Researcher: The target is a YbaK/aminoacyl-tRNA synthetase-associated domain-containing protein from Vibrio.

Target sequence: MSKNNPLVAILDRHQIPYTLHSQSYSTRTIEETAQARGISADSMLKCVLMRDLDDQLYLACTRGTKRVIPQAVRSHFDCRRVTCVAPTDVESRCGYALGTVNPVLLPTSVFRVFDHHIALAESITISSGNPLLGIGIKYADLIELCRLLGHPVLVSSVR

Starting binder sequence: MSFILTTGNFYILFRKSGSLVAFDKKTGKKILSNAKDPEFAKKVLEFMKKHGREKLARAFEKALKEGLKKGLSQEEIAELQKKELEKQ

Computed backbone of the complex, before any changes:
């Protein structure tokens, strides 16, 4: 039931408008998910969990059709190396299964970095933590919500 | 253990290796020195002390004071602070 979803509850509490994009079957890729939900992959948010050599976590976010380039993320944080968290380690590190990670529900210890080109999409669909449910939200509202929740946020380049 | 301090105007990432990087929240610009913002320096030092990082706090403050005394630019002071923190 989408209304007992923790992200939906946060959006309702803060009176942030959103849309729900459900699917009836599990999917593995952004392209498959976009098809199952009847939306453009380019309007979906891709979130990549990354770590540096000090085990600081970063969430690099971009439009669903784009790639995150680790060196671009590394350059913002003055660290020697930033790598993607191994798929098998994502849930143990952040509490959410691979493919369900979103920038709202992760701990404040994860540094969010949003690619500046996401703003071109005005509205973006994010994972809800439930693999069968996407949540459409204005990009500006997503950024402001992350800040209101005390999450560290940079809007810069991840490419 | 790494920590992120979020203050009114800044994010400050303290890495377990002793390195530190700070950002202006509004612009996202990397801040390598806080010589122009007394509140920023105070909050960084208090955060370091509160979390048991007193050696880092002393190194940060020493580099800032030394750089200001020598008339170093903001960028030069930030590099000195980075070097001192990396030695801890």
């Amino acid at each position: 039931m989408s209304k007992n979803n923790p992200l939906v509850a946060i959006l309702d509490r803060h009176q942030i408008p959103y849309t729900l994009h459900s699917q009836s079957y599990s999917t593995r890729t952004i392209e498959e998910t976009a098809q199952a939900r009847g939306i453009s992959a380019d309007s979906m948010l891709k979130c990549v969990l990354m770590r540096d050599l000090d085990d600081q976590l970063y969430l690099a976010c971009t439009r669903g059709t784009k790639r995150v380039i680790p060196q671009a993320v590394r350059s913002h944080f003055d660290c020697r190396r930033v790598t993607c968290v191994a798929p098998t380690d994502v849930e143990s590190r952040c509490g959410y299964a691979l493919g369900t990670v979103n920038p709202v529900l992760l701990p404040t210890s994860v540094f969010r970095v949003f690619d500046h080109h996401i703003a071109l999409a005005e509205s973006i669909t994010i994972s809800s933590g439930n693999p069968l449910l996407g949540i459409g939200i204005k990009y500006a509202d997503l950024i402001e919500l992350c800040r209101l929740l005390g999450h560290p946020v940079l809007v810069s380049s991840v490419r | 253990m790494s920590f992120i301090l979020t203050t009114g105007n800044f994010y400050i990432l303290f890495r377990k290796s002793g390195s530190l990087v700070a950002f202006d929240k509004k612009t996202g610009k990397k801040i390598l020195s806080n010589a122009k913002d007394p509140e920023f320096a105070k909050k960084v030092l208090e955060f370091m002390k509160k979390h048991g990082r007193e050696k880092l706090a002393r190194a940060f403050e020493k580099a800032l004071k030394e750089g200001l005394k020598k008339g170093l630019s903001q960028e030069e002071i930030a590099e000195l602070q980075k070097k001192e923190l990396e030695k801890q």

Modeller: All structures and effects on binding discussed here are computed, not measured.

Researcher: What happens when the binder has lysine in place of Tyr11, proline in place of Lys16 and alanine in place of Lys30? Tyr11, on its second strand, contacts target Phe111, Pro152 and Val153. In the loops, Lys16 forms a salt bridge with target Asp55, and Lys30 with target Asp78.

Modeller: Predicted binding is greatly reduced, with no reliable pose. Losing the salt bridges and the ring could both matter, but their effects cannot be separated.

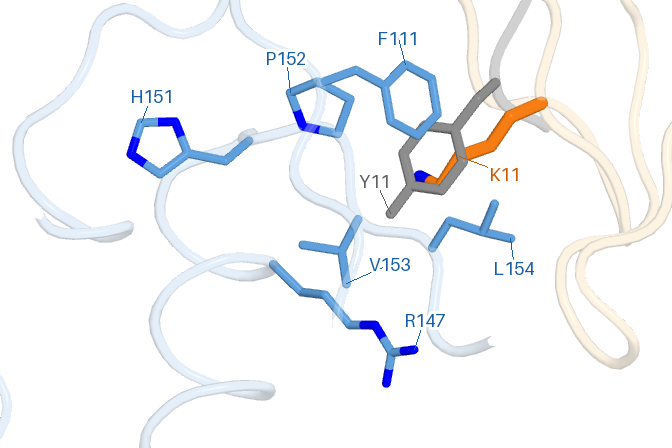
Lysine in place of Tyr11 near target Phe111, Pro152 and Val153, with the old side chain gray, the new one orange and target residues blue. Only one of the repeated predictions is pictured each time, with dashes for its possible hydrogen bonds; the text follows the consensus of the predictions, so the two can differ.

Researcher: What about glutamine in place of Leu13, methionine in place of Arg15 and glutamate in place of Ser17? On the second strand, Leu13 rests against target Gln56 and Tyr58, while Arg15 pairs with target Asp52 and hydrogen-bonds to Tyr58. Loop residue Ser17 hydrogen-bonds to target Asp54.

Modeller: Predicted affinity is far lower, and the binder's placement is uncertain. Removing a positive charge and adding a negative one probably suits this acidic patch poorly.

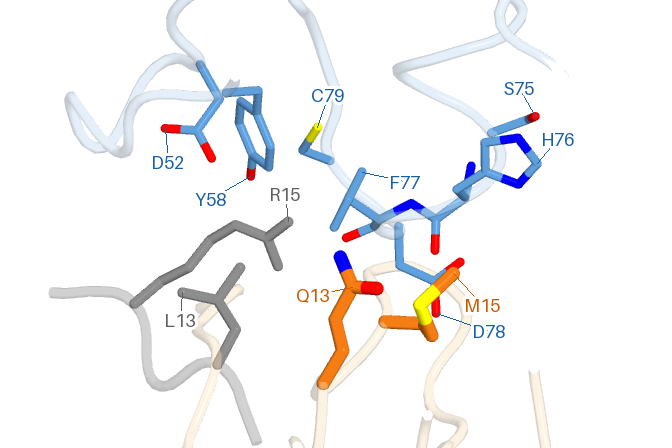
Methionine in place of Arg15 and glutamine in place of Leu13, overlaid on the earlier pose near target Asp52 and Tyr58.

Researcher: And asparagine in place of Ser2, methionine in place of Tyr11 and tryptophan in place of Leu13? Ser2, near the binder's amino terminus, grazes target Asp54 and Gln56.

Modeller: The combination is predicted to be severely damaging. No dependable complex emerges, so crowding by the bulky tryptophan is only a possibility.

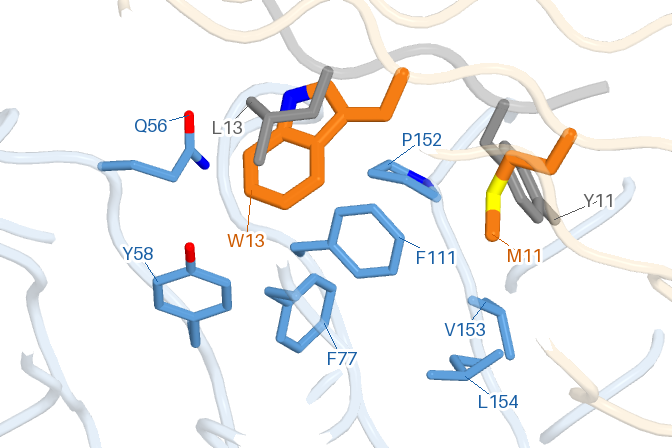
Methionine in place of Tyr11 and tryptophan in place of Leu13, near target Tyr58 and Phe111.

Researcher: Consider aspartate in place of Ser2, phenylalanine in place of Tyr11 and isoleucine in place of Lys82. Tyr11 hydrogen-bonds to the target's Val153 backbone, and Lys82, on the third helix, brushes target Asp78.

Modeller: This mutant has much lower predicted affinity. Phe11 lies against target His151 and Pro152, losing the contacts with Phe111 and Val153, and Ile82 makes no lasting contact. The missing hydroxyl may contribute, since phenylalanine's side chain cannot form that hydrogen bond.

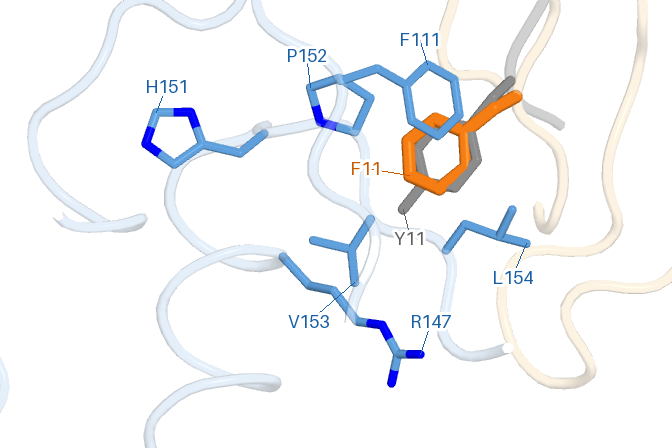
Phenylalanine in place of Tyr11, near target His151, Pro152 and Val153.

Researcher: How does the binder fare with tyrosine in place of Lys30, phenylalanine in place of Leu32 and methionine in place of Lys82? Lys30 bonds to the target's Ser75 backbone and pairs with its Asp78, which Lys82 and fourth-strand Leu32 touch lightly.

Modeller: Predicted binding is sharply reduced, without a trustworthy pose. Stripping positive charge from around target Asp78 is a plausible cause.

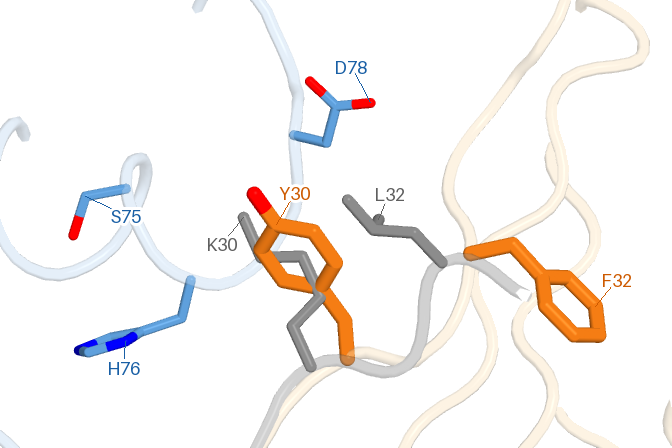
Tyrosine in place of Lys30 and phenylalanine in place of Leu32, near target Ser75 and Asp78.

Researcher: What of asparagine in place of Ser2, lysine in place of Ala35 and lysine in place of Gln74? Ala35, on the fourth strand, and Gln74, on the third helix, have no regular target partner.

Modeller: Predicted binding is improved, and this becomes the working design. Asn2 hydrogen-bonds to the target's Asp54 backbone and lies against its Gln56, which binder Ile4 releases. Binder Ser33 also gains a hydrogen bond to target Asp78. These bonds may help, as may the lysines' charge near an acidic surface, although neither lysine makes steady contact.

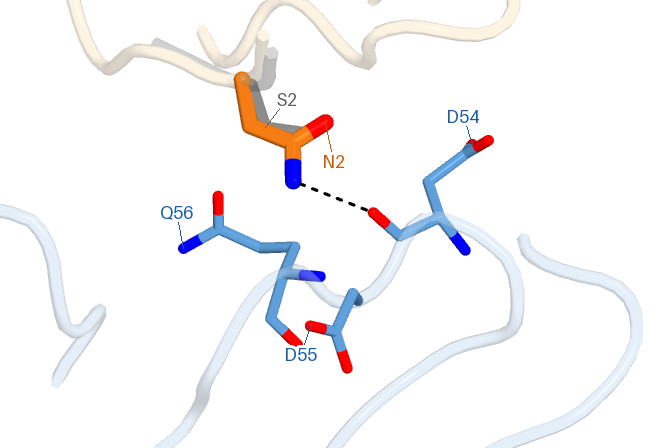
Asparagine in place of Ser2, near target Asp54 and Gln56.

Researcher: Suppose the only mutation is tyrosine in place of Asn2, the residue contacting target Asp54 and Gln56.

Modeller: Predicted affinity is far lower than the working design's. Tyr2 loses the hydrogen bond and only skims target Gln56, while binder Lys16 loses its packing against target Asp54. The site seems to suit a compact amide better than a large ring.

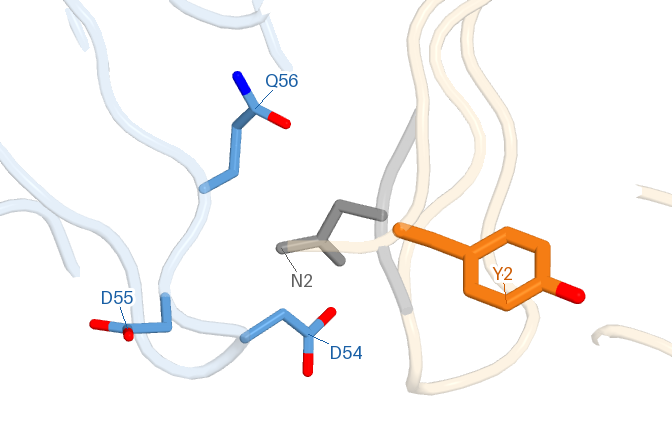
Tyrosine in place of Asn2, near target Asp54 and Gln56.

Researcher: And leucine in place of Asn2, isoleucine in place of Arg15 and arginine in place of Ser17? All three existing residues contact target Asp54.

Modeller: That is predicted to be highly damaging, and the binder finds no convincing position. The two hydrocarbon side chains presumably cannot sustain the polar network around the target's Asp52 and Asp54.

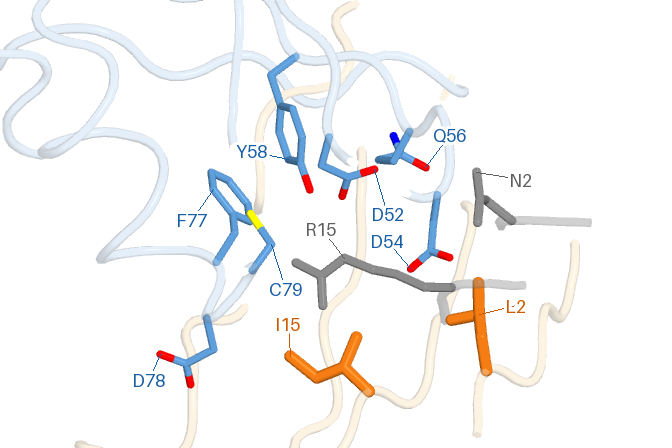
Isoleucine in place of Arg15 and leucine in place of Asn2, overlaid on the earlier pose near target Asp52, Asp54 and Gln56.

Researcher: Take asparagine in place of Lys16, alanine in place of Lys30 and alanine in place of Ser33. Lys16 leans on target Asp54, while Lys30 and fourth-strand Ser33 hold target Asp78.

Modeller: Predicted binding is greatly reduced. Ala30 has no lasting contact, and Asn16 and Ala33 only brush those aspartates. The lost polar bonds probably outweigh gains elsewhere, including a hydrogen bond from binder Tyr11 to the target's His151 backbone.

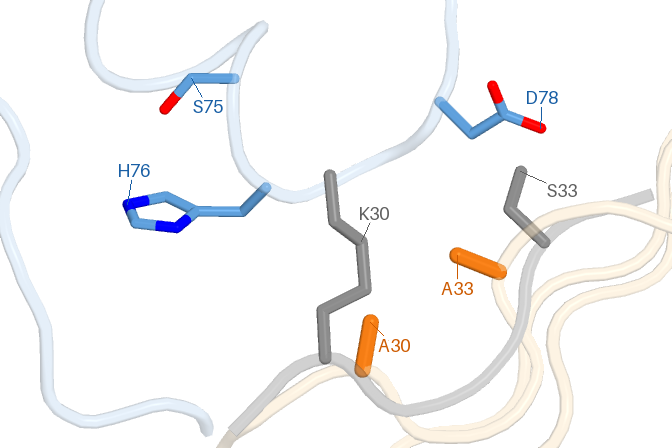
Alanine in place of both Lys30 and Ser33, near target Ser75 and Asp78.

Researcher: What about tyrosine in place of Leu13, alanine in place of Lys16 and lysine in place of Phe23? Phe23, on the third strand, nestles among target His76, Phe77, Phe111 and Leu154.

Modeller: Here predicted affinity is much lower, with no reliable pose. Placing a charge in that largely hydrophobic patch is likely costly, though the other mutations may contribute.

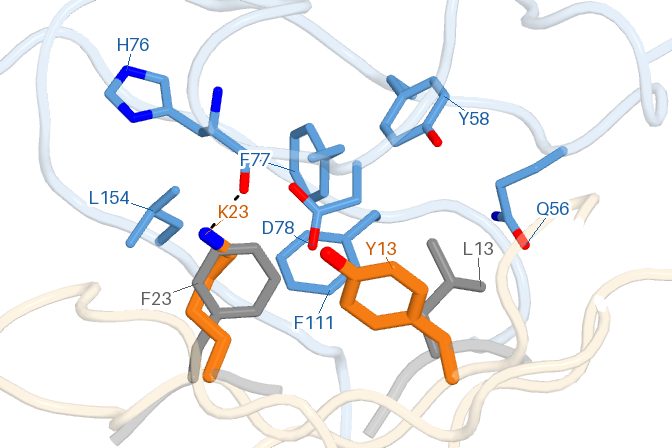
Lysine in place of Phe23 and tyrosine in place of Leu13, near target Tyr58, Phe77 and Phe111.

Researcher: And leucine in place of Lys16, glycine in place of Ser17 and leucine in place of Phe23? That alters two contacts with target Asp54 and the same hydrophobic patch.

Modeller: Predicted binding is essentially unchanged, and the working design stays as it is. Leu23 still meets target Phe77 and Phe111, suggesting that a nonaromatic hydrophobic residue can serve. Leu16 only grazes target Asp54 and Gly17 loses its bonds there, but a new salt bridge from binder Lys36 to that aspartate may compensate.

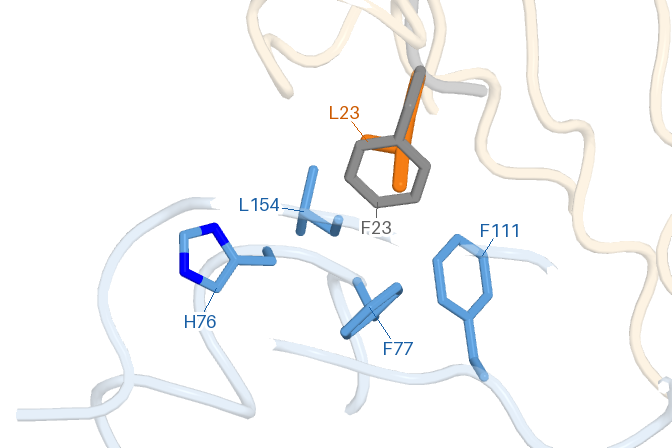
Leucine in place of Phe23, near target Phe77 and Phe111.

Researcher: What does leucine in place of Lys36 do alone? In the working design, this loop residue has no consistent target contact.

Modeller: It is predicted to be advantageous and is carried forward. Leu36 has no consistent partner either, so the contacts do not explain the gain.

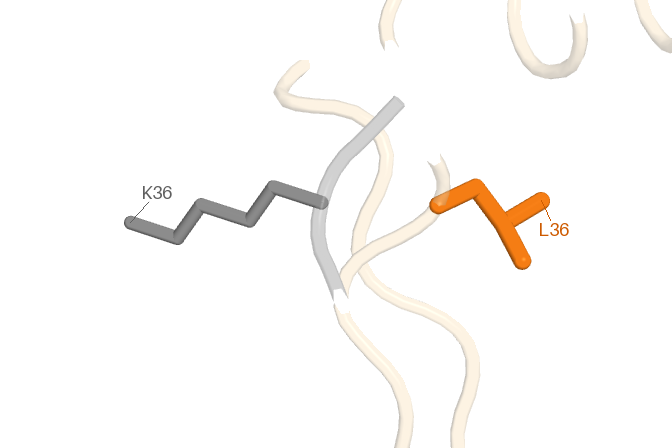
Leucine in place of Lys36, with the old binder overlaid on the new pose and no target residue close enough to draw.

Researcher: Consider serine in place of Arg15, leucine in place of Lys16 and alanine in place of Phe23, residues that span the target's acidic and hydrophobic patches.

Modeller: Predicted affinity is far lower, and the pose is unresolved. Leu16 also appears in the tolerated mutant, so suspicion falls more on serine and alanine, which are probably too short to reach the former partners.

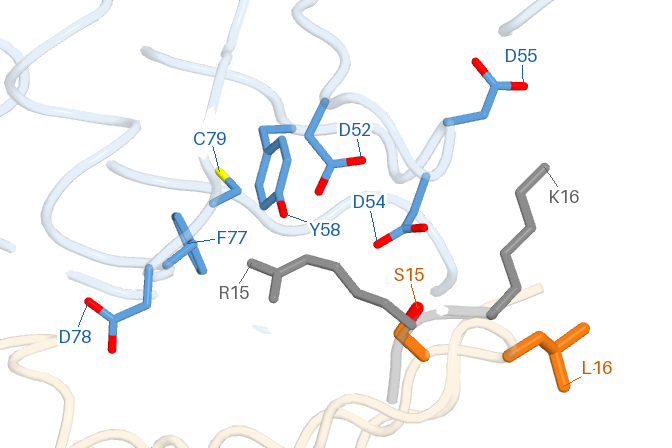
Serine in place of Arg15 and leucine in place of Lys16, overlaid on the earlier pose near target Asp52 and Asp54.

Researcher: How about histidine in place of Val21? This third-strand residue makes only glancing contact with target His76 and Phe77.

Modeller: The mutation is predicted to be severely damaging. His21 just reaches target Phe77 and Asp78. Binder Ser17 and Lys30 lose hydrogen bonds to target Asp54 and Ser75 respectively, and binder Phe23 comes away from target His76. The larger, more polar side chain may disturb how its neighbours sit.

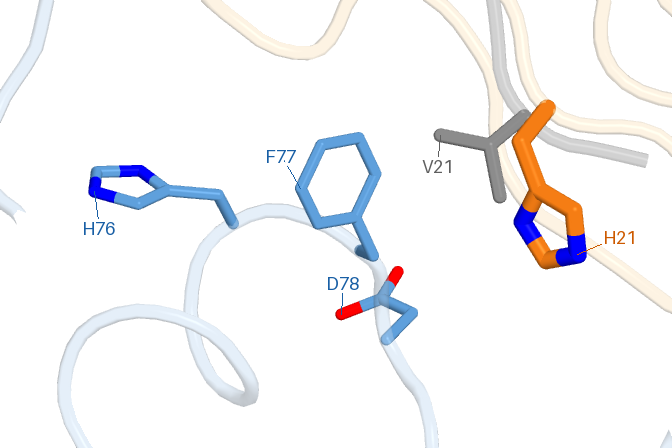
Histidine in place of Val21, near target His76, Phe77 and Asp78.

Researcher: And glutamate in place of Tyr11, threonine in place of Ser19 and asparagine in place of Gly28? Tyr11 still contacts target Phe111, Pro152 and Val153. Third-strand Ser19 grazes target Asp54, and loop residue Gly28 grazes target Leu154.

Modeller: Predicted affinity is higher, so all three join the working design. Glu11 keeps contact with target Phe111 and Pro152 and a hydrogen bond to the Val153 backbone, suggesting the ring is dispensable. Thr19 changes little. Asn28 settles against target Leu154 and Val155, bonding to the latter's backbone. Binder Arg15 adds a salt bridge to target Asp54 and a bond to the Asp78 backbone. These additions may explain the gain, but no mutation is isolated.

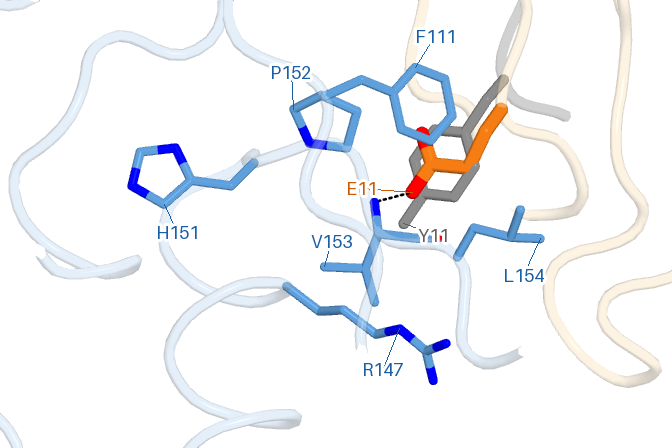
Glutamate in place of Tyr11, near target Phe111, Pro152 and Val153.

Researcher: What about asparagine in place of Leu13, histidine in place of Phe23 and glutamate in place of Lys25? Leu13 now shares target Phe77 and Phe111 with Phe23, and loop residue Lys25 brushes target Arg147.

Modeller: Predicted binding is greatly reduced, with no credible placement. Polar side chains probably cover those target rings poorly.

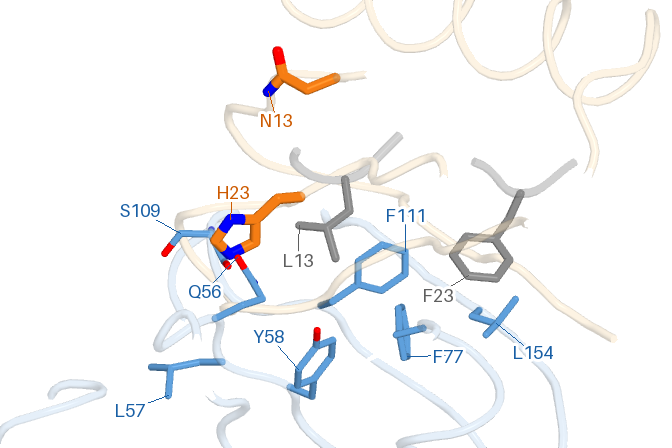
Histidine in place of Phe23 and asparagine in place of Leu13, overlaid on the earlier pose near target Phe77 and Phe111.

Researcher: And methionine in place of Glu11, phenylalanine in place of Leu13 and valine in place of Asn28? Glu11 and Asn28 bond to the target's backbone, while Leu13 sits among its aromatic rings.

Modeller: This mutant has far lower predicted affinity and no dependable pose. Methionine and valine lack the polar groups for those bonds, and phenylalanine may be too bulky.

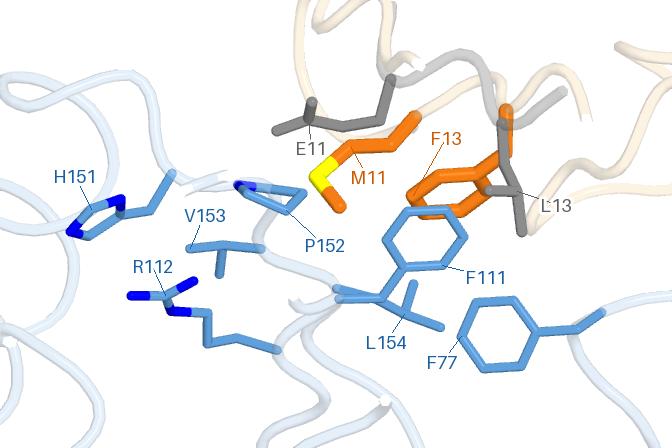
Methionine in place of Glu11 and phenylalanine in place of Leu13, near target Phe77, Phe111 and Val153.

Researcher: Which design is best overall?

Modeller: The working design carrying Asn2, Glu11, Thr19, Asn28, Lys35, Leu36 and Lys74. Its predicted affinity is far higher than the starting binder's, and its interface is modelled with confidence.

Its sequence is: MNFILTTGNFEILFRKSGTLVAFDKKTNKKILSNKLDPEFAKKVLEFMKKHGREKLARAFEKALKEGLKKGLSKEEIAELQKKELEKQ

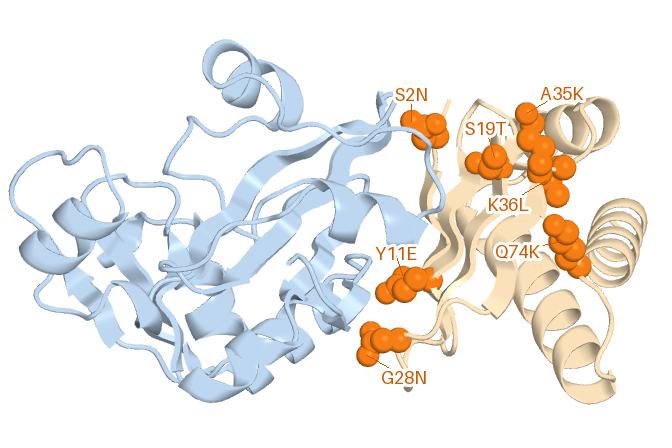
The whole final complex, with the target pale blue, the binder pale orange and side chains that differ from the start as orange spheres.

Researcher: What does this target want from a binder?

Modeller: The predictions favor a hydrophobic centre ringed by polar bonds. Binder Ile4, Leu13 and Phe23 together cover target Tyr58, Phe77, Phe111, Pro152 and Leu154, with leucine at position 23 tolerated in one combination. Positive charges at binder Arg15 and Lys30 meet the target's Asp52, Asp54 and Asp78, supported by small polar residues at binder positions 2, 17 and 33. At binder positions 11 and 28, the favored side chains hydrogen-bond to the backbone of target Val153 and Val155. Leucine is also preferred to lysine at binder position 36, for unclear reasons.

The clearest things to avoid in the binder are tyrosine at position 2 and histidine at position 21, each predicted to be very damaging alone. Less directly, the combined mutations argue against removing the charges at 15 and 30, making 13 or 23 polar, enlarging 13 or cutting 23 down to alanine.